# Antibody changes against a Streptomyces IclR family regulator

The target is an IclR family transcriptional regulator from Streptomyces, possibly a single domain of it.

Target sequence: MELSACVRHVCVGDLQPGFAAVFGKALLAALPEDEVRGILRRAGTPAVTSHTIDDPEELVRHLREIARRGYAIDDEENELATRCIGATVYDYRNTPIGGISISSMAFELDEQRVRVLAPLVVGAAREISQALGHR

Starting antibody Fv, numbered sequentially along each chain: VH: EVQLVESGGGLVQPGGSLRLSCAASGFTFNNYYMHWVRQAPGKGLEWLGEIFTRRGSTDYADSVKGRFTISADTSKNTAYLQMNSLRAEDTAVYYCARSDGFVGYNGMEYWGQGTLVTVSS VL: DIQMTQSPSSLSASVGDRVTITCRASQDSIDYLAWYQQKPGKAPKLLIYSAYNLQSGVPSRFSGSGSGTDFTLTISSLQPEDFATYYCQQNYDLILTFGQGTKVEIK

Folding the sequences together gives this model.
């Protein structure tokens, strides 16, 4: 399995069509829901969602699932779709400032592999956040 | 030290209302899930719902959805459970509990002592 | 909703015995499972989170295992203070659910 990893700074200003959806979902899941609704009114759901979630309130409910689990999943559209697992990184102010992700081809990063890797991505994000002074 | 203290329990007639409070200390309130869990006499634990004030989100078990409302006042570091249209089967000890904002890998690590609600004619 | 089914509902064991309690989730919950201990008249106490992580201050005779739909709590050498009711709880879903409980009685 060929696996790519990414750690980057992410902010609300990065949300636009073509931005990596896993980081967008992970960031939005860390924000107040009213702020998320405001962002979606301005930028639209295509900036942050897969093809199957174009209702803003459905997306908000999906973000609650992401926040509960601590990670987001995204399948980028193409003939050989990639799959990403991403989690939000926080600083000492408990502010979402970035994210960590791993990605691979969806047929290689299947449900069994997500079960194994998602906890590791969440753990890494937590360790980085703690190093930045997050509680 | 983290501490949770429930209050507001008591005797209420069927169809009545009651508001429970969960006073919290020792942590930044809005970075955690605050849960309500009840236990009927001689029965198991039943999760009722939660609030995460940082996101402004609430979720409820089907058994209480529409009758119970969870809210919080971050300035008072207190969560509330508003219970309406109470029934005899709502008789239970009511607990509040805290879990980490990364709930998926953490359980309810702190619990209050519980407050008894009795719904009886 | 994900339903959690515990086995057995109750058991009796002697001090020093190895005790095993199982919990089955109706849907794959990965490792989003916690175990709680509750003594009569007291609030529940978290023992295990994320299926296998021991909460701070919990004796090492407690351990958790499993993932997906089948989970196990083990007490390697039962002590008199372990008389209690034990609950599993999934936190994979938005709606959290507890198992029905397992009462452990000391002979």
């Amino acid at each position: 399995m060929e696996l790519s990893a990414c750690v980057r700074h992410v902010c609300v200003g990065d949300l636009q069509p073509g931005f990596a959806a896993v980081f967008g979902k992970a960031l939005l899941a860390a924000l107040p829901e009213d702020e998320v609704r405001g962002i979606l009114r301005r930028a639209g759901t295509p900036a942050v969602t897969s093809h199957t979630i174009d209702d803003p309130e459905e997306l908000v409910r999906h973000l609650r699932e992401i926040a509960r689990r601590g990670y987001a999943i995204d399948d980028e559209e193409n003939e050989l779709a990639t799959r990403c697992i991403g989690a939000t990184v926080y600083d000492y102010r408990n502010t979402p400032i970035g994210g960590i992700s791993i990605s691979s081809m969806a047929f290689e990063l299947d449900e069994q592999r997500v079960r194994v890797l998602a906890p590791l991505v969440v753990g890494a994000a937590r360790e980085i956040s703690q190093a930045l002074g997050h509680r | 030290e983290v501490q949770l203290v429930e209050s507001g329990g008591g005797l209420v007639q069927p169809g009545g209302s009651l508001r429970l409070s969960c006073a919290a200390s020792g942590f930044t309130f809005n970075n955690y899930y605050m849960h309500w869990v009840r236990q009927a006499p001689g029965k198991g634990l039943e999760w009722l719902g939660e609030i995460f004030t940082r996101r402004g989100s609430t979720d409820y078990a089907d058994s209480v959805k529409g009758r119970f409302t969870i809210s919080a006042d971050t300035s008072k570091n207190t969560a509330y459970l508003q219970m309406n249209s109470l029934r005899a089967e709502d008789t239970a000890v009511y607990y509040c509990a805290r879990s980490d904002g990364f709930v998926g890998y953490n359980g309810m690590e702190y619990w209050g002592q519980g407050t008894l609600v009795t719904v009886s004619s | 909703d994900i339903q959690m089914t515990q086995s057995p509902s109750s058991l009796s064991a002697s001090v020093g015995d190895r005790v095993t309690i199982t919990c089955r989730a109706s849907q794959d919950s990965i490792d989003y499972l916690a175990w709680y201990q509750q003594k009569p008249g007291k609030a529940p106490k978290l023992l295990i989170y994320s299926a296998y992580n021991l909460q701070s201050g919990v004796p090492s005779r407690f351990s958790g295992s499993g993932s997906g739909t089948d989970f196990t709590l083990t007490i390697s050498s039962l002590q008199p203070e372990d008389f209690a009711t034990y609950y599993c709880q999934q936190n994979y879903d938005l709606i959290l659910t507890f198992g029905q409980g397992t009462k452990v009685e000391i002979k």

All structures and binding effects here are computational predictions, with no experimental measurement behind them.

## Heavy R55N/light N91D

Q: What does heavy R55N/light N91D do to the starting design?

A: Predicted binding is greatly reduced. Heavy R55, in CDR-H2, lies against target A67 and shares a backbone hydrogen bond with target E33, while light N91 only grazes target R68. The mutant cannot be placed reliably, so the start remains the working design.

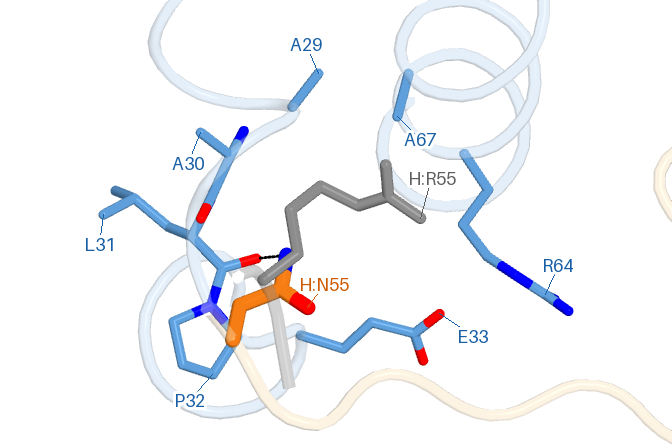
Heavy R55N near target E33 and A67, with the old side chain gray, the new one orange and target residues blue. Each close-up shows one of several predicted models, with close polar atoms joined by dashes; only those that persist from model to model count as bonds in the text.

## Heavy Y32G/D59Y

Q: How does heavy Y32G/D59Y fare?

A: It is a far poorer predicted binder, with an uncertain pose. Heavy Y32 hardly reaches target R135, but heavy D59 forms a salt bridge with target R64 that neutral tyrosine cannot reproduce.

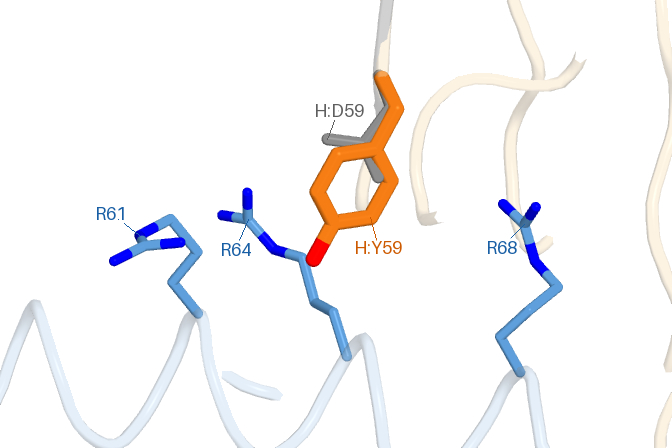
Heavy D59Y, overlaid on the earlier pose, near target R61, R64 and R68.

## Heavy Y33F/light I30D

Q: What follows from heavy Y33F/light I30D?

A: Predicted binding is improved, and this mutant becomes the working design. Heavy F33 rests against target R68, which the tyrosine only brushed. In CDR-L1, light D30 turns a nonpolar contact with target R115 into a salt bridge, while light D28 loses its own. Either change could supply the gain.

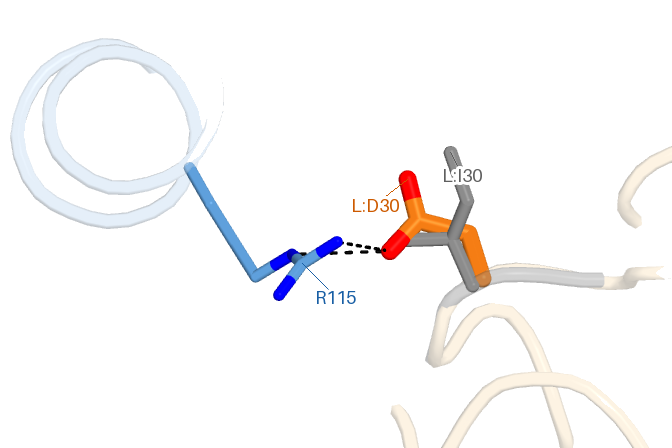
Light I30D beside target R115, with the old binder overlaid on the new pose.

## Heavy F33M/light Y32S

Q: What is the effect of heavy F33M/light Y32S?

A: The pair is predicted to be severely damaging. Heavy M33 still meets target R68, but light S32 loses the tyrosine's hydrogen bond to target Y71, probably being too short. Heavy R54 and R55 also lose hydrogen bonds to the target backbone.

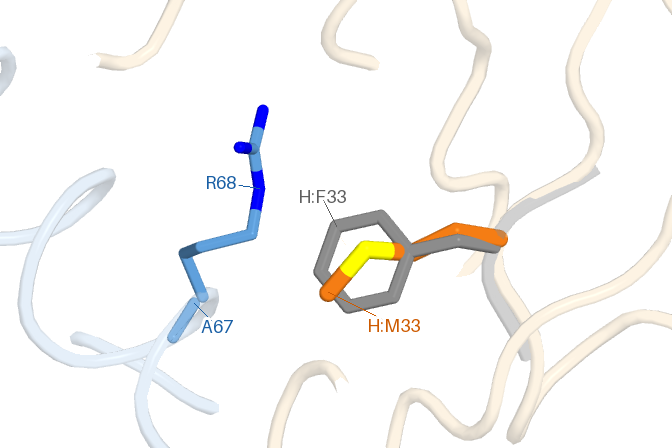
Heavy F33M near target A67 and R68.

## Heavy D59E/F102S

Q: How does heavy D59E/F102S compare?

A: It is a poorer predicted binder. Heavy E59 keeps the bridge to target R64. In CDR-H3, the ring of heavy F102 covers target Y90, R126, S129 and H134, whereas serine reaches only Y90, making lost surface the likelier cause.

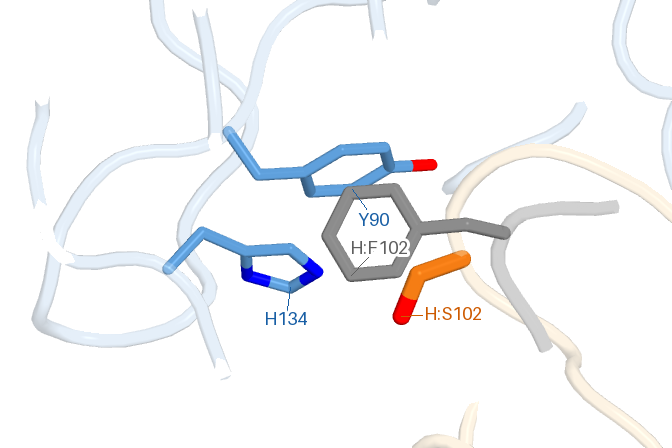
Heavy F102S near target Y90 and H134, with the old binder overlaid on the new pose.

## Heavy N31F/R55P

Q: What happens with heavy N31F/R55P?

A: Predicted binding is sharply reduced, and no dependable pose emerges. Heavy N31 only skims target H134. Heavy R55, however, hydrogen-bonds to the backbone of target L28, A29, L31 and E33 and pairs with E33's charge. Proline has neither the charge nor the hydrogen-bond donors.

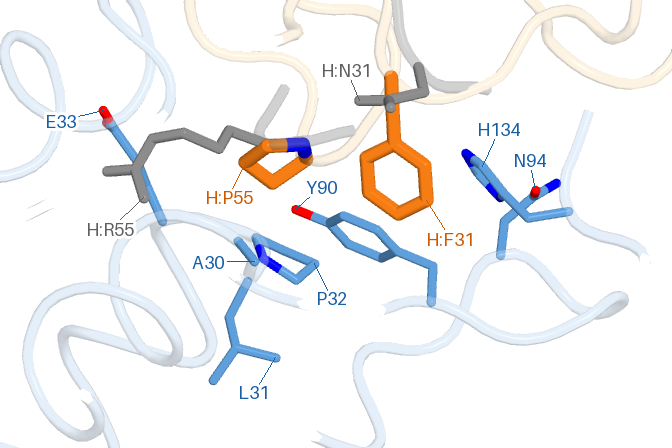
Heavy R55P/N31F, overlaid on the earlier pose, near target L31, E33 and H134.

## Heavy N30S/light D30V

Q: Where does heavy N30S/light D30V lead?

A: Predicted binding is reduced. Heavy S30 gives up the asparagine's contact with target N94, and light V30 touches target R115 without a salt bridge. Both losses may matter.

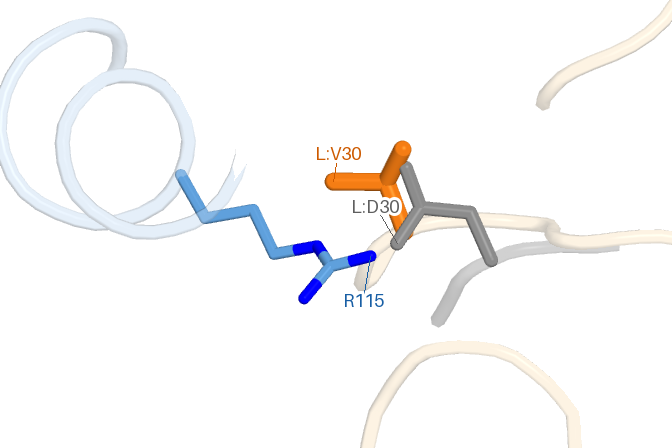
Light D30V beside target R115.

## Heavy Y105R/light D31S

Q: What does heavy Y105R/light D31S bring?

A: The mutant is a poorer predicted binder. Heavy R105 keeps the tyrosine's contact with target R69 and adds R68, while light residue 31 stays marginal to target R115. Adding positive charge and removing negative charge near these arginines is plausibly unfavorable.

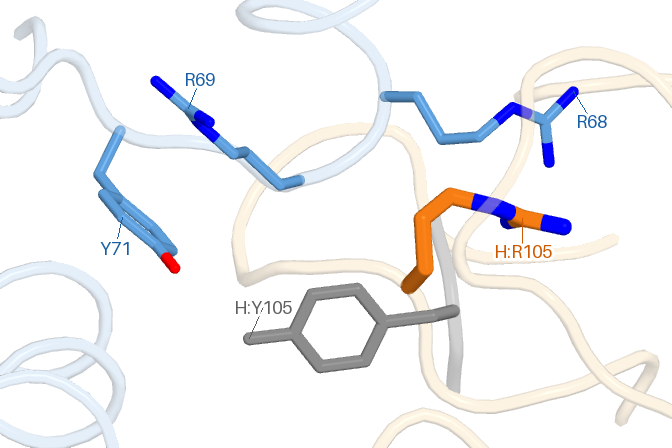
Heavy Y105R near target R68, R69 and Y71.

## Heavy G104Y/light Y32L

Q: How does heavy G104Y/light Y32L turn out?

A: It is predicted to be highly damaging. Heavy Y104 reaches target Y71 and P119 but loses the glycine's backbone hydrogen bond with target R68. Light L32, lacking a hydroxyl, drops the bond to target Y71. The new ring apparently cannot compensate.

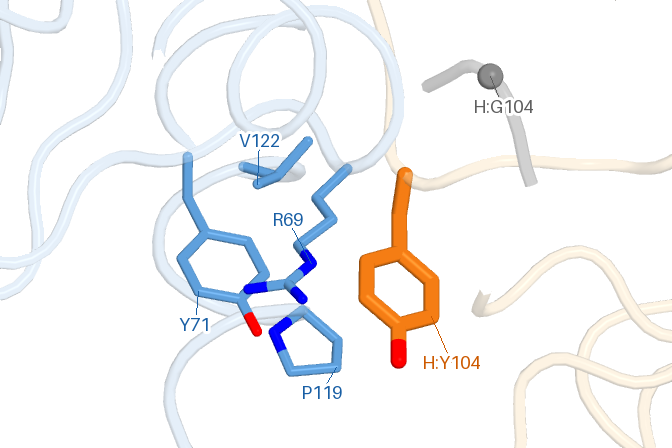
Heavy G104Y near target Y71 and P119, with the old binder overlaid on the new pose.

## Heavy E50D/R55W

Q: What comes of heavy E50D/R55W?

A: This is a much poorer predicted binder, without a trustworthy pose. Shortening heavy E50 may strain its salt bridge with target R68, and tryptophan is unlikely to reproduce heavy R55's hydrogen-bond network around target A29 and L31.

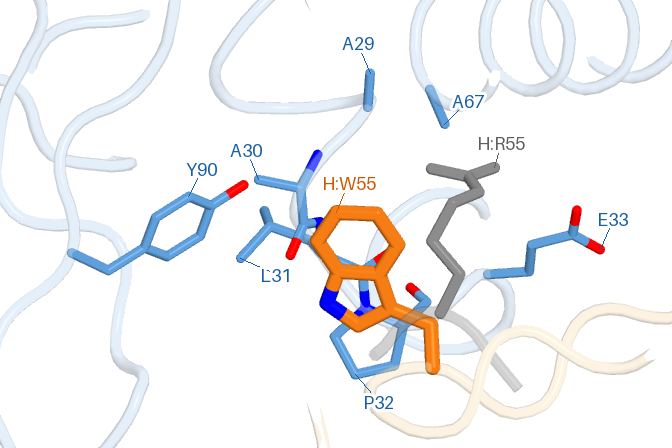
Heavy R55W, overlaid on the earlier pose, near target A29, L31 and E33.

## Heavy T28Y/R54H

Q: How is the design affected by heavy T28Y/R54H?

A: Predicted binding is greatly reduced, and the placement is uncertain. Heavy T28 has no lasting target contact. Heavy R54 lies along target A30, Y90 and N94 and hydrogen-bonds to N94's backbone, a span histidine may be too short to cover.

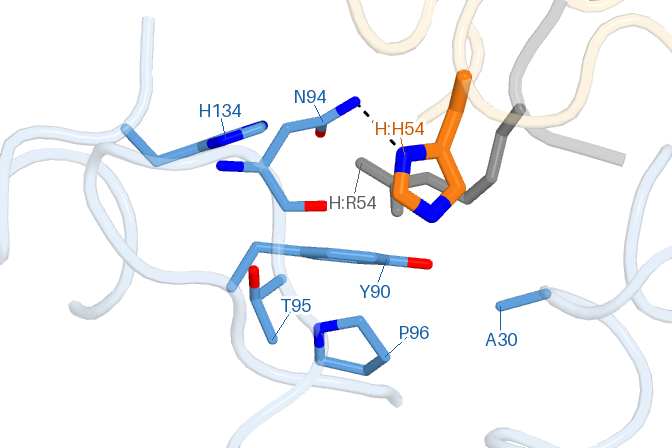
Heavy R54H near target A30, Y90 and N94.

## Heavy V103M/light Y52D

Q: What is the result of heavy V103M/light Y52D?

A: The pair is predicted to be advantageous and joins the working design. Heavy V103 touches target V122, and the longer methionine also reaches target P119, plausibly covering more nonpolar surface. Light residue 52 makes no stable contact in either form, though its new charge could contribute from a distance.

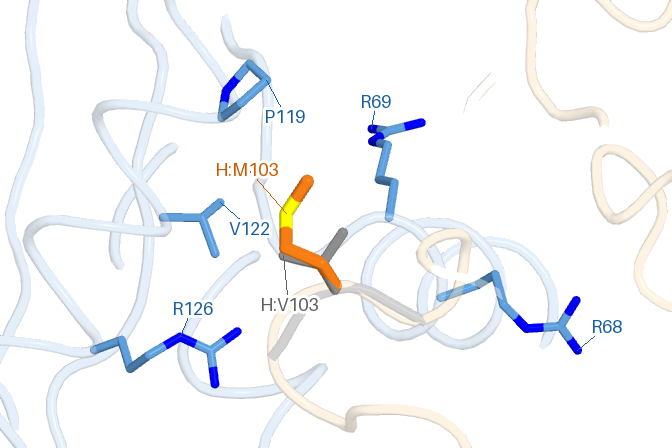
Heavy V103M near target P119 and V122.

## Heavy N30F/G104A

Q: How does heavy N30F/G104A perform?

A: Predicted binding is reduced. Heavy F30 touches target N94 and H134, but hydrogen bonds to N94 from both this position and heavy R54 disappear. Heavy A104 keeps the backbone bond with target R68 and adds contact there, so the disturbance around N94 seems the likelier cost.

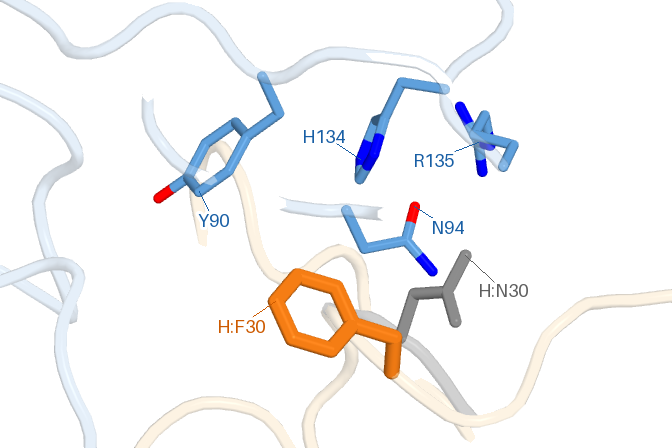
Heavy N30F near target N94 and H134.

## Heavy M103P/N106G

Q: What happens to CDR-H3 with heavy M103P/N106G?

A: The changes are predicted to be very damaging, leaving no reliable pose. They remove the methionine lying against target P119 and V122 and an asparagine that grazes target R126. Rigid proline and flexible glycine may also reshape the loop.

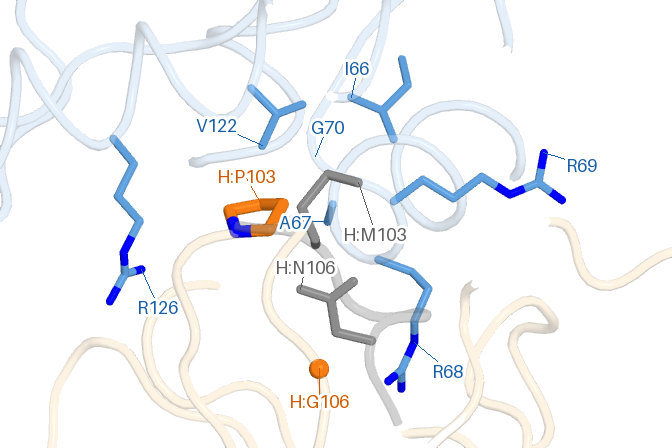
Heavy M103P/N106G near target R68, V122 and R126.

## Heavy M103V/light D30Y

Q: What does heavy M103V/light D30Y do?

A: It makes a far poorer predicted binder. Heavy V103 keeps target V122 but loses P119. Light Y30 touches target R115 without a salt bridge, although light D28 regains one. This fits a preference for heavy M103 and light D30 without separating their effects.

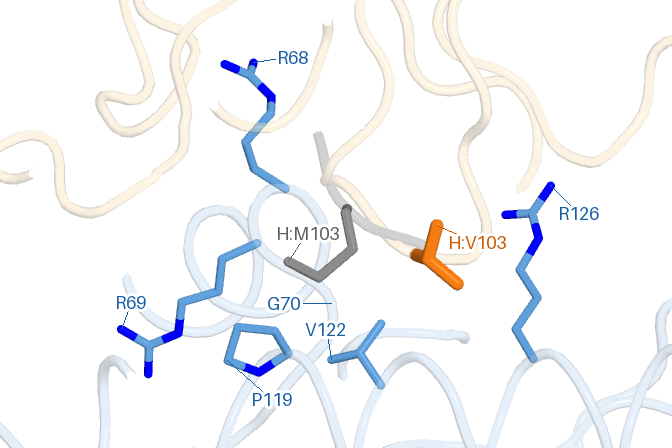
Heavy M103V near target P119 and V122.

## Heavy F52N/Y105T

Q: What is the outcome for heavy F52N/Y105T?

A: Predicted binding is improved, and both changes enter the working design. Heavy N52 keeps only a faint version of the ring's contact with target A67, while heavy T105 still meets target R69. Elsewhere, heavy F102 gains target S129 and light L94 gains target R61, but heavy R55 nears the like charge of target R64. These contacts do not clearly explain the gain.

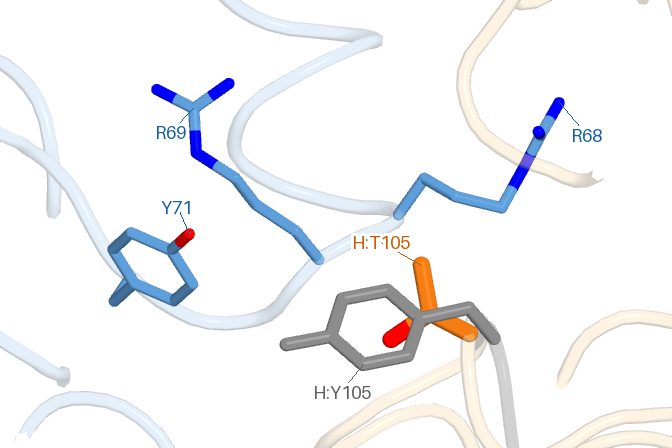
Heavy Y105T near target R68, R69 and Y71.

## Light L94I/L96Y

Q: How does light L94I/L96Y, in CDR-L3, compare?

A: Predicted binding is strongly reduced. Light Y96 hydrogen-bonds to target R68, which leucine scarcely touched. Light I94 keeps its backbone bond to R68 but loses contact with target R61, R64 and E65, perhaps because its branching suits that helix less well. Heavy N30 also loses target N94.

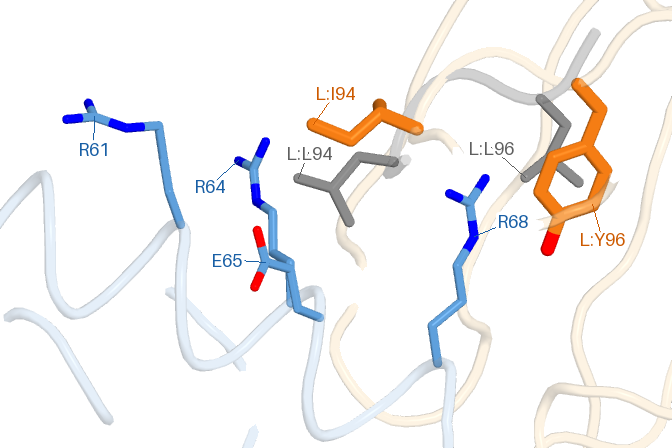
Light L94I/L96Y near target R61, R64, E65 and R68.

## What this target wants

The best design carries heavy Y33F/F52N/V103M/Y105T and light I30D/Y52D. It is a far better predicted binder than the start, with a confidently modelled interface.

Final sequence: VH: EVQLVESGGGLVQPGGSLRLSCAASGFTFNNYFMHWVRQAPGKGLEWLGEINTRRGSTDYADSVKGRFTISADTSKNTAYLQMNSLRAEDTAVYYCARSDGFMGTNGMEYWGQGTLVTVSS VL: DIQMTQSPSSLSASVGDRVTITCRASQDSDDYLAWYQQKPGKAPKLLIYSADNLQSGVPSRFSGSGSGTDFTLTISSLQPEDFATYYCQQNYDLILTFGQGTKVEIK

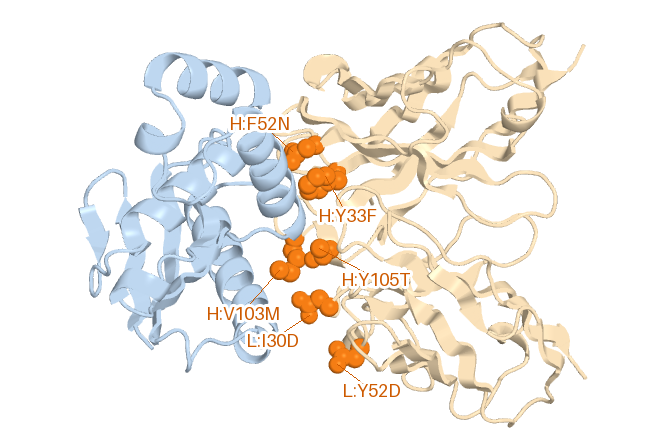
The final complex, with the target pale blue, the binder pale orange and side chains that differ from the start as orange spheres.

Because changes came in pairs, individual preferences are inferences. The predictions favor acids facing the target's arginines: heavy E50 at R68, heavy D59 at R64, heavy D100 at R126, light D30 at R115 and light D93 at R61. They also favor long hydrogen-bond donors at heavy R54 and R55, reaching the target backbone around N94 and A29 to E33, with polar heavy N30 alongside.

Nonpolar contact appears best supplied by heavy F33 at target R68, heavy F102 at target Y90, heavy M103 at target P119 and V122, and light L94 along target R61 to E65. Light Y32 offers a hydroxyl to target Y71, and heavy G104 and T105 keep small side chains beside target R68 and R69.

The predictions argue against replacing heavy R54 or R55, neutralizing light D30, shrinking heavy F102 or light Y32, and putting bulk at heavy 104, proline at heavy 103 or positive charge at heavy 105.